Editing an antibody Fv against a DUF3567 protein

Target, a DUF3567 domain-containing protein from Pseudomonadota (residues unprefixed): MNIVYNSQHYAIVAYPVQQGFELVDKAASRSLFVQGSVARDLRRAIDGIPDSERDEESIDALLDEYCAGAARPIVVH

Starting Fv (heavy chain H: and light chain L:, each numbered sequentially): VH: QVQLVQSGAEVKKPGASVKVSCKAFGYTFTKYFIHWVRQAPGQGLEWVGWINPKSGDTRYAQKFQGRVTMTRDTSISTAYMELSRLRSDDTAVYYCARSRQYFRLYFDSWGQGTMVTVSS VL: DIQMTQSPSSVSASVGDRVTIACQASQYIDDYLNWYQQRPGKAPQLLIYKASTLQSGVPSRFSGSGSGTDFTLTINSLQPEDFATYYCQQEDVISLTFGGGTKLEIK

Backbone model:
């Protein structure tokens, strides 16, 4: 298990063979698997947070957006 | 000014263990990863693994799985790397280095290195 | 693991020369490629991250380019302090690997 982010509210688990990430919503006890262009977009969005603003709150806010869409099927590209 | 200061050189026999320390200055220790990178004499750089000082989570290069343990003490802003069952080919300079947390892991600050010599 | 192939393994050059060092990844790595300089007996120092972004304090004679699998470090108008070993490094989220290094020697 390759945990690459871990906060009070979320975890991100990397799956390099599948070129994807599992986004774990701890409060909801649910996860969302993202892959392909969605996974690359997520990685770039986190990379783009300036160091002065980069904390669990800002990363969790990005993950909220992805997991708010988790009522939808996992997107594979 | 960001600085990483490592413990002194070590001489060990094959089969022993070594524990190297890396003390961080000039930044919030728990906001950056600490990596360990080694360099055998006359050779290139080899990544050993990272620790997230906030959570204690670690990741090790496959080559070192089962022989390396990375820990930290946040109260003194210090990271540790312990390598067990030492062999002569573990002789190297061991560097600590820091990176941003998560998804852009470049090493913007390095310790001075700790020479570990394994000889019978 | 993603393998990084660096070339050449060594190069001799004179002060004022332009030198190009290549790095090739075994898989697509986007722009997750960094360059380091290591002077003899010293720890490595970051030169370039994100394939082409100069670290603060690095002279503008250094430049990086490339994306995907093929990357280049260029040093324009070599200075005496540039004689060192240069490493590329890829940063996959699972593991990080370095190229084998390029030793830049004077004359």
């Amino acid at each position: 298990m390759n945990i690459v982010y871990n906060s009070q509210h979320y975890a991100i688990v990397a799956y390099p063979v599948q070129q994807g990430f599992e986004l774990v919503d701890k409060a909801a006890s649910r996860s969302l698997f993202v892959q392909g262009s969605v996974a690359r977009d997520l990685r770039r969005a986190i990379d783009g947070i300036p160091d002065s603003e980069r904390d669990e709150e800002s990363i969790d806010a990005l993950l909220d957006e992805y997991c708010a869409g988790a009522a939808r099927p996992i997107v594979v590209h | 000014q960001v600085q990483l200061v490592q413990s002194g050189a070590e001489v060990k026999k094959p089969g022993a263990s070594v524990k190297v320390s890396c003390k961080a200055f000039g930044y919030t220790f728990t906001k950056y990863f600490i990596h360990w990178v080694r360099q055998a004499p006359g050779q290139g750089l080899e990544w050993v693994g990272w620790i997230n000082p906030k959570s204690g989570d670690t990741r090790y290069a496959q080559k070192f799985q089962g022989r390396v343990t990375m820990t930290r003490d946040t109260s003194i802003s210090t990271a540790y790397m312990e390598l067990s069952r030492l062999r002569s080919d573990d002789t190297a300079v061991y560097y600590c280095a820091r990176s941003r947390q998560y998804f852009r892991l470049y090493f913007d600050s390095w310790g001075q290195g700790t020479m570990v010599t394994v000889s019978s | 693991d993603i393998q990084m192939t660096q070339s050449p393994s060594s190069v001799s050059a004179s002060v004022g020369d332009r030198v190009t060092i290549a790095c090739q990844a075994s898989q697509y790595i986007d722009d997750y490629l960094n360059w380091y300089q290591q002077r003899p007996g010293k720890a490595p120092q970051l030169l370039i991250y994100k394939a082409s972004t100069l670290q603060s304090g690095v002279p503008s004679r250094f430049s990086g380019s490339g994306s995907g699998t093929d990357f280049t470090l260029t040093i324009n108008s070599l200075q005496p302090e540039d004689f060192a070993t240069y490493y590329c490094q890829q940063e996959d989220v699972i593991s990080l690997t370095f190229g084998g290094g390029t030793k830049l020697e004077i004359k």

All structures and outcomes here come from comparing computed models of the interface, not from measurement.

Round 1. Taken together, H:Phe103→Lys and L:Tyr32→Asp appear to strongly disfavor predicted binding. The phenylalanine lies against target Phe21, Arg43 and Ile46, while the tyrosine touches Arg43 and hydrogen-bonds to Asp47. With charges replacing both rings, the Fv cannot be placed reliably. The starting design remains the parent.

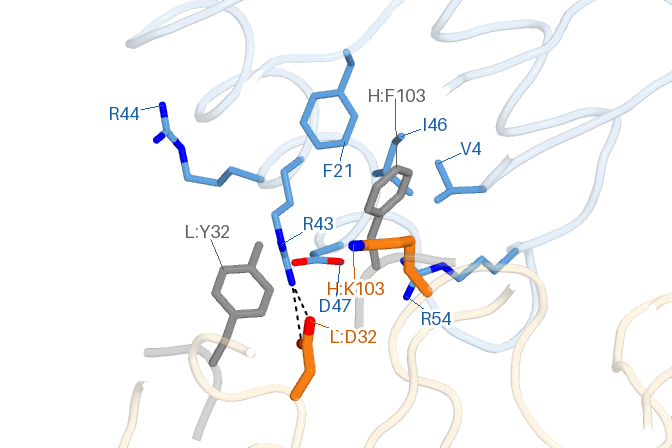
H:Phe103→Lys and L:Tyr32→Asp near Phe21, Arg43, Ile46 and Asp47, with old side chains gray, new ones orange and target residues blue. Throughout, dashed lines are the polar contacts of just the one model drawn; the discussion ignores those that don't recur across predictions.

Round 2. For predicted binding, L:Val93→Tyr with L:Ile94→Arg is detrimental. In CDR-L3, valine rests on Phe21 and Arg43, whereas tyrosine only grazes Val4. Arginine hydrogen-bonds to Asn2 but gives up isoleucine's contact with Ala14 and Pro16. Lost nonpolar contact may explain the drop, and neither edit is kept.

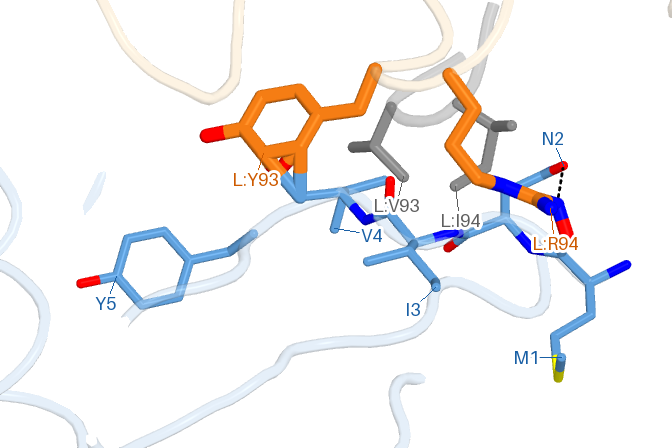
L:Val93→Tyr and L:Ile94→Arg near target Met1 to Tyr5, with the old binder overlaid on the new pose.

Round 3. H:Phe103→Lys yields a binder expected to grip the target far less firmly than the parent. Again no reliable pose emerges, so this CDR-H3 edit alone is enough to unsettle the complex. The hydrophobic surface of Phe21 and Ile46 probably cannot compensate for burying a charge.

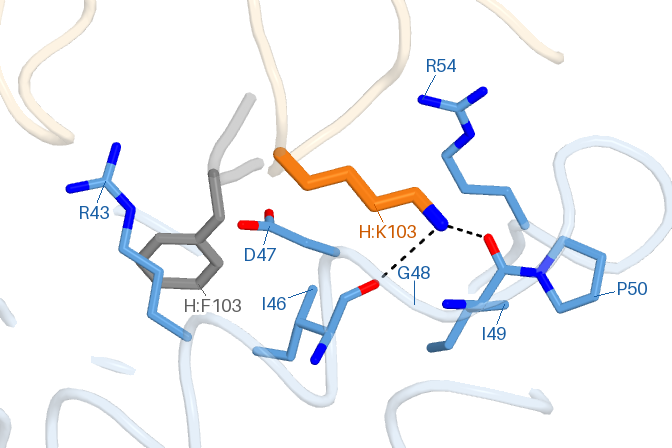
H:Phe103→Lys near target Arg43, Ile46, Asp47 and Arg54.

Round 4. Taken on its own, L:Val93→Ile appears binding-neutral in the model. Isoleucine keeps the Phe21 contact and exchanges Arg43 for Val4, apparently an even trade. The parent retains valine.

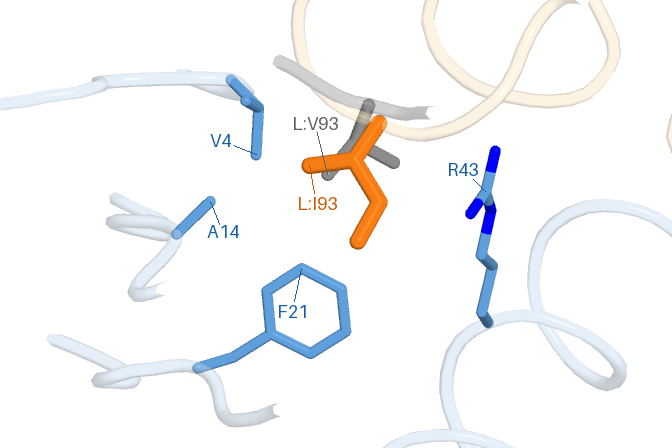
L:Val93→Ile among target Val4, Ala14, Phe21 and Arg43.

Round 5. For predicted binding, H:Arg59→Leu with H:Arg104→Gln is beneficial. Leucine in CDR-H2 stays against Asn2 without arginine's hydrogen bond. Glutamine in CDR-H3 still touches Asp47, losing a salt bridge but also removing a positive charge near target Arg44. Elsewhere, L:Glu91 gains a salt bridge to Arg43 and H:Tyr32 a hydrogen bond to Asp51. Reduced repulsion may contribute, though neither edit is isolated. Both enter the parent.

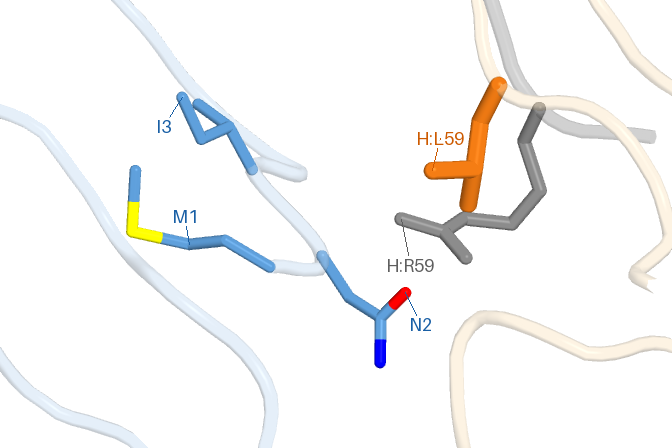
H:Arg59→Leu beside target Met1, Asn2 and Ile3.

Round 6. H:Tyr102→Phe with L:Val93→Ala yields a binder predicted to hold much less firmly than the parent. Phenylalanine preserves contact with Tyr5 and Ile59, and its backbone bonds to Arg54. Alanine loses valine's contact with Pro16, while the hydrogen bonds from H:Arg100 to Asp47 and H:Phe103 to Arg54 disappear. These modest changes do not fully explain so large a drop.

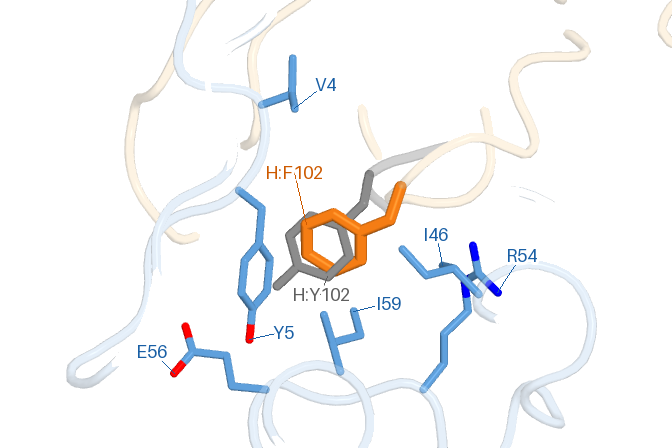
H:Tyr102→Phe near target Tyr5, Arg54, Glu56 and Ile59.

Round 7. As a pair, H:Tyr32→Pro and L:Tyr28→Pro appear to disfavor modelled binding. H:Tyr32 hydrogen-bonds to Asp51, and the backbone of L:Tyr28 to Gln19. Neither proline keeps a lasting target contact. Proline lacks a backbone NH and restricts loop shape, which may matter in either CDR1 loop.

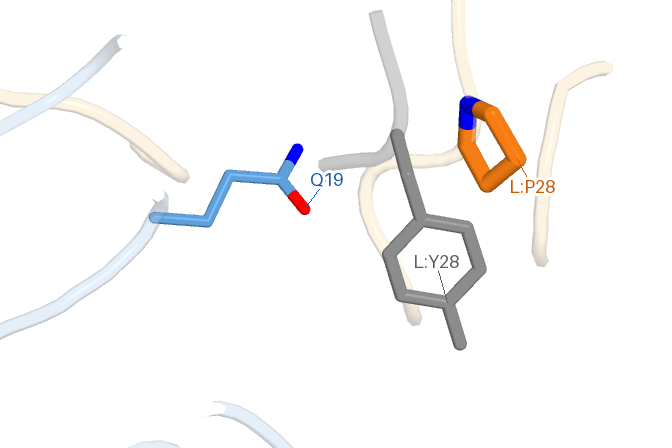
L:Tyr28→Pro beside target Gln19.

Round 8. For computed binding, H:Gln104→Leu with L:Lys50→Tyr is detrimental. Locally the changes look helpful: leucine touches Arg54 as well as Asp47, and tyrosine in CDR-L2 replaces a charge near Arg44 with a hydrogen bond to Asp47. However, L:Tyr32 loses its own bond to Asp47, H:Trp50 leaves Val4 and H:Leu59 leaves Asn2. Those losses may outweigh the gains.

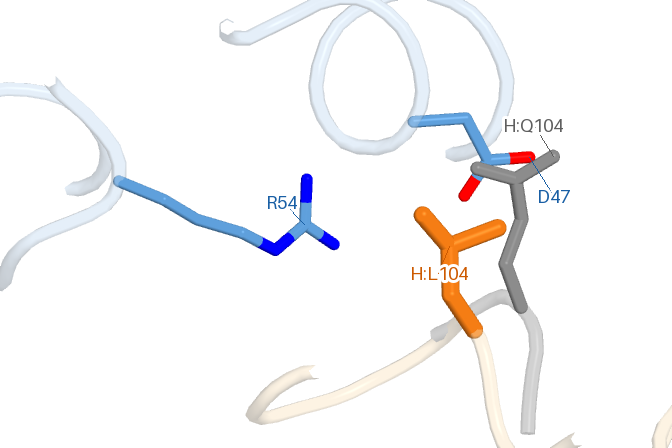
H:Gln104→Leu beside target Asp47 and Arg54.

Round 9. L:Ile94→Ser yields a binder predicted to grip more firmly than the parent. Isoleucine touches Asn2 and Pro16; serine drops Pro16 but hydrogen-bonds to Asn2, and H:Phe103 now reaches Ile12. A small polar residue may let the Fv settle better beside the target's N-terminus. The edit is carried forward.

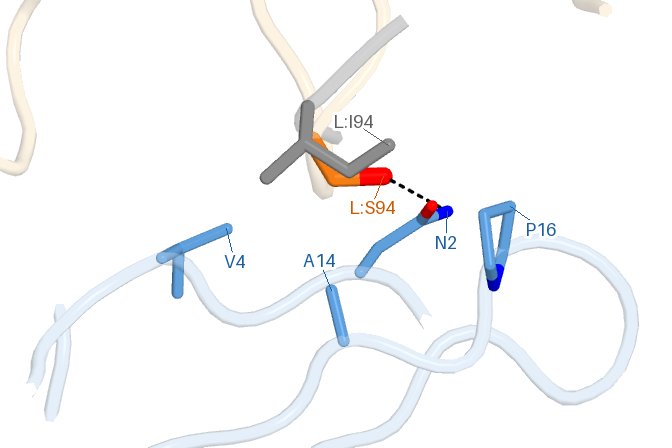
L:Ile94→Ser near target Asn2, Val4, Ala14 and Pro16.

Round 10. Together, H:Gln104→Asn and L:Val93→Leu appear to weaken predicted binding. The shorter amide still meets Asp47. Leucine retains Pro16 and Phe21 while trading Ala14 for Gln19. L:Tyr28 loses its backbone bond to Gln19, but L:Asp92 gains a salt bridge to Arg40, so the contacts offer no clear cause.

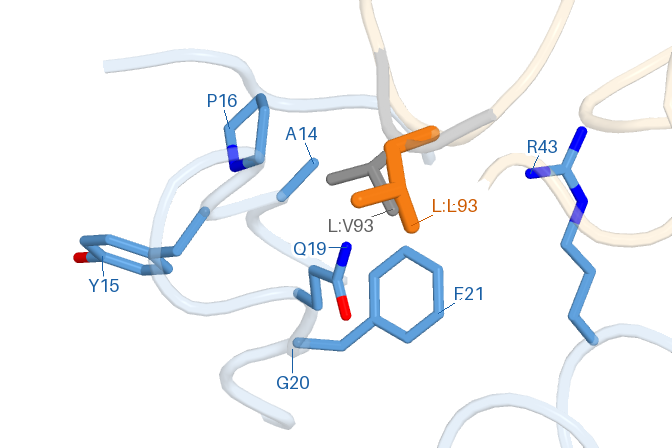
L:Val93→Leu among target Ala14, Pro16, Gln19 and Phe21.

Round 11. For modelled binding, H:Tyr102→Lys with H:Phe103→Asp is severely detrimental. In the parent, tyrosine covers Tyr5 and Ile59, and phenylalanine nestles among Val4, Ile12, Phe21, Arg43 and Ile46. The variant has no dependable placement, consistent with this largely nonpolar patch being a poor home for charges.

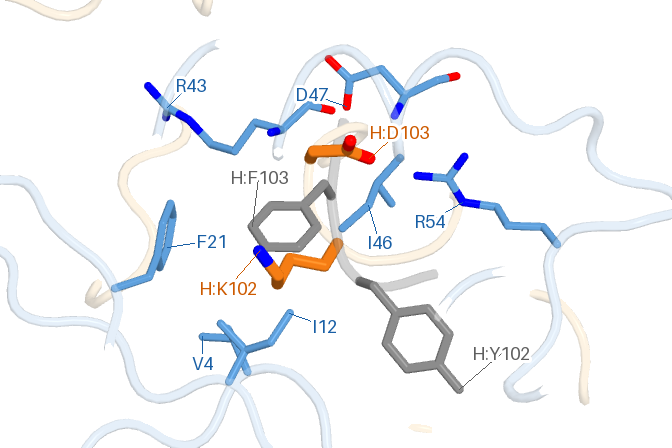
H:Tyr102→Lys and H:Phe103→Asp overlaid on the parent's pose, near target Val4, Ile12, Phe21 and Ile46.

Round 12. L:Ser94→Arg yields a binder with a far weaker predicted grip than the parent's. Arginine also hydrogen-bonds to Asn2, but the pose shifts. H:Tyr102 gains Glu56, while L:Tyr28 loses its bond to Gln19, L:Asp30 its salt bridge to Arg44 and L:Val93 its contact with Phe21. The Asn2 bond is evidently insufficient; arginine's bulk or charge probably displaces the light chain.

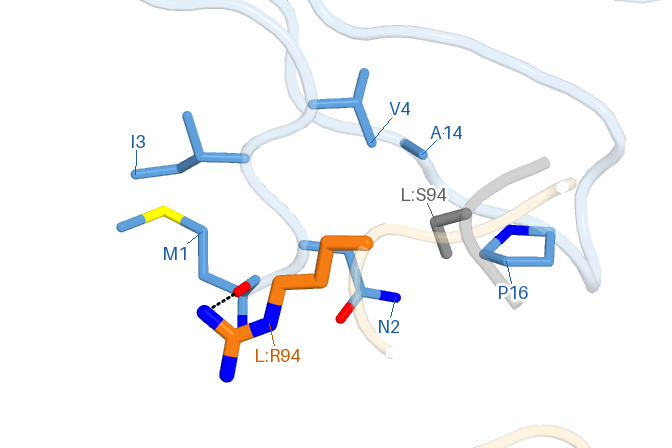
L:Ser94→Arg near target Asn2, Val4, Ala14 and Pro16.

Round 13. On its own, H:Lys31→Glu appears to disfavor computed binding. The CDR-H1 lysine only brushes Asp51 and Ser52. Glutamate makes no persistent contact, and neighboring H:Tyr32 loses its hydrogen bond to Asp51. Repulsion from Asp51 is a plausible cause, since charges act beyond touching distance.

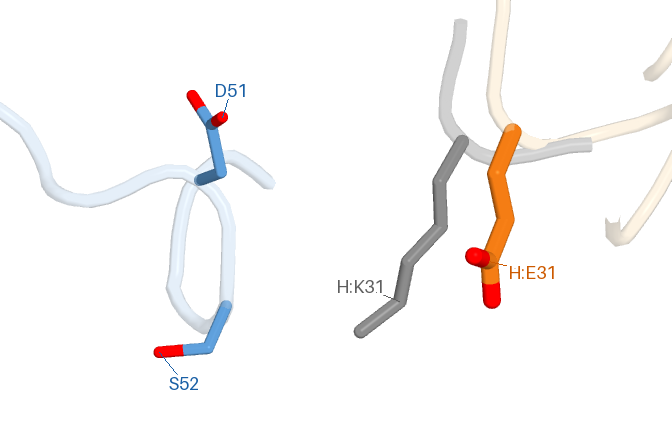
H:Lys31→Glu beside target Asp51 and Ser52.

Round 14. For predicted binding, L:Asp31→Asn with L:Ser94→Arg is strongly detrimental. Neutral asparagine forfeits the salt bridge to Arg44, and L:Asp30 loses its bridge too. Arginine stays against Asn2. Because the arginine edit alone produces a large drop, the asparagine's share is unknown.

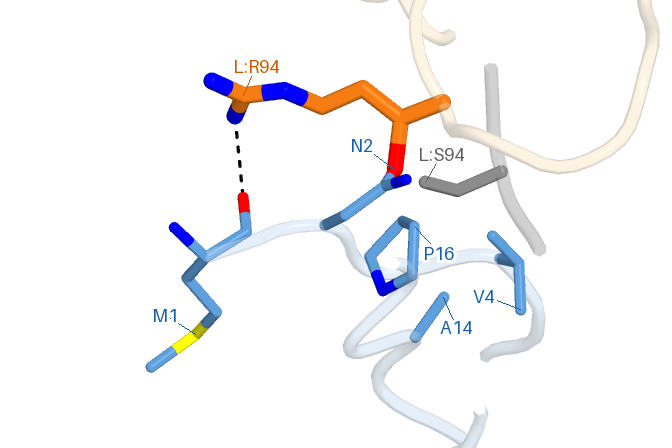
L:Ser94→Arg near target Met1, Asn2, Val4 and Pro16.

Round 15. H:Gln101→Lys with L:Val93→Trp yields a binder expected to grip more firmly than the parent. Lysine keeps the backbone bond to Arg54 and now also lies against it. Where valine touches Ala14, Pro16 and Phe21, tryptophan spreads across Pro16, Gln19, Gly20, Phe21, Ala39 and Arg40. L:Asp92 gains a salt bridge to Arg40, and H:Gln104 a hydrogen bond to Arg54. The broad indole may cover this surface better, but the gain belongs to the pair. Both edits are kept.

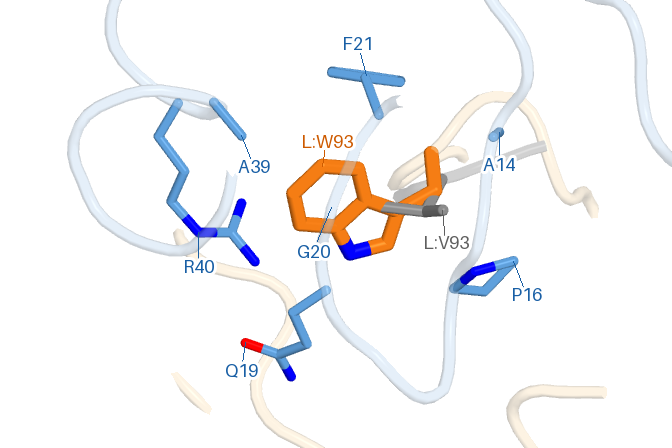
L:Val93→Trp among target Pro16, Gln19, Gly20, Phe21, Ala39 and Arg40.

Round 16. Taken together, H:Tyr102→Leu and L:Trp93→Tyr appear to sharply disfavor predicted binding. Leucine keeps Tyr5 and Ile59 and adds Val4 and Ile46, but leaves Arg54. The new tyrosine bonds to the Gln19 backbone and touches Arg43, yet misses Ala39 and Arg40. The L:Glu91 bridge to Arg43 and H:Gln104 bond to Arg54 also break. Either replacement may fit poorly, and the parent stands.

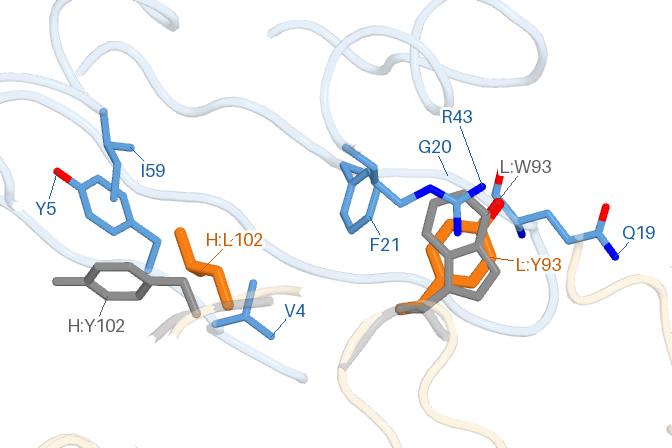
H:Tyr102→Leu and L:Trp93→Tyr near target Val4, Tyr5, Gln19, Phe21, Arg43 and Ile59.

The best design comes from round 15 and is predicted to bind far better than the start. It carries H:Arg59→Leu, H:Gln101→Lys, H:Arg104→Gln, L:Val93→Trp and L:Ile94→Ser.

Final sequence: VH: QVQLVQSGAEVKKPGASVKVSCKAFGYTFTKYFIHWVRQAPGQGLEWVGWINPKSGDTLYAQKFQGRVTMTRDTSISTAYMELSRLRSDDTAVYYCARSRKYFQLYFDSWGQGTMVTVSS VL: DIQMTQSPSSVSASVGDRVTIACQASQYIDDYLNWYQQRPGKAPQLLIYKASTLQSGVPSRFSGSGSGTDFTLTINSLQPEDFATYYCQQEDWSSLTFGGGTKLEIK

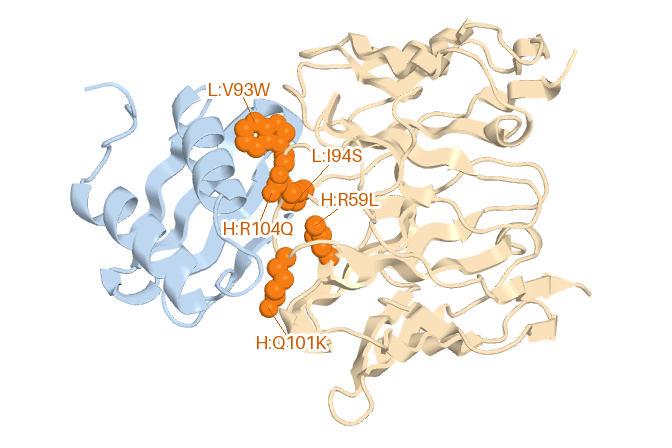
The final complex, with the target pale blue, the binder pale orange and side chains that differ from the start as orange spheres.

The predictions favor an aromatic core: H:Phe103 against Phe21, Arg43 and Ile46, H:Tyr102 against Tyr5 and Ile59, and L:Trp93 between Pro16 and Arg40. Of these, only H:Phe103 is supported by an isolated edit. At L:94 they favor small serine, which ends up against Val4 without its Asn2 bond, suggesting that size matters more than that bond.

Around the core, the favored design sets acidic L:Asp30, L:Glu91 and L:Asp92 against the helix bearing Arg40, Arg43 and Arg44, while H:Tyr32 and H:Arg100 engage Asp51. Uncharged H:Leu59 and H:Gln104 are favored as a pair, as is H:Lys101 with L:Trp93. The predictions argue against charge at H:103, arginine at L:94, glutamate at H:31 and paired prolines at H:32 and L:28.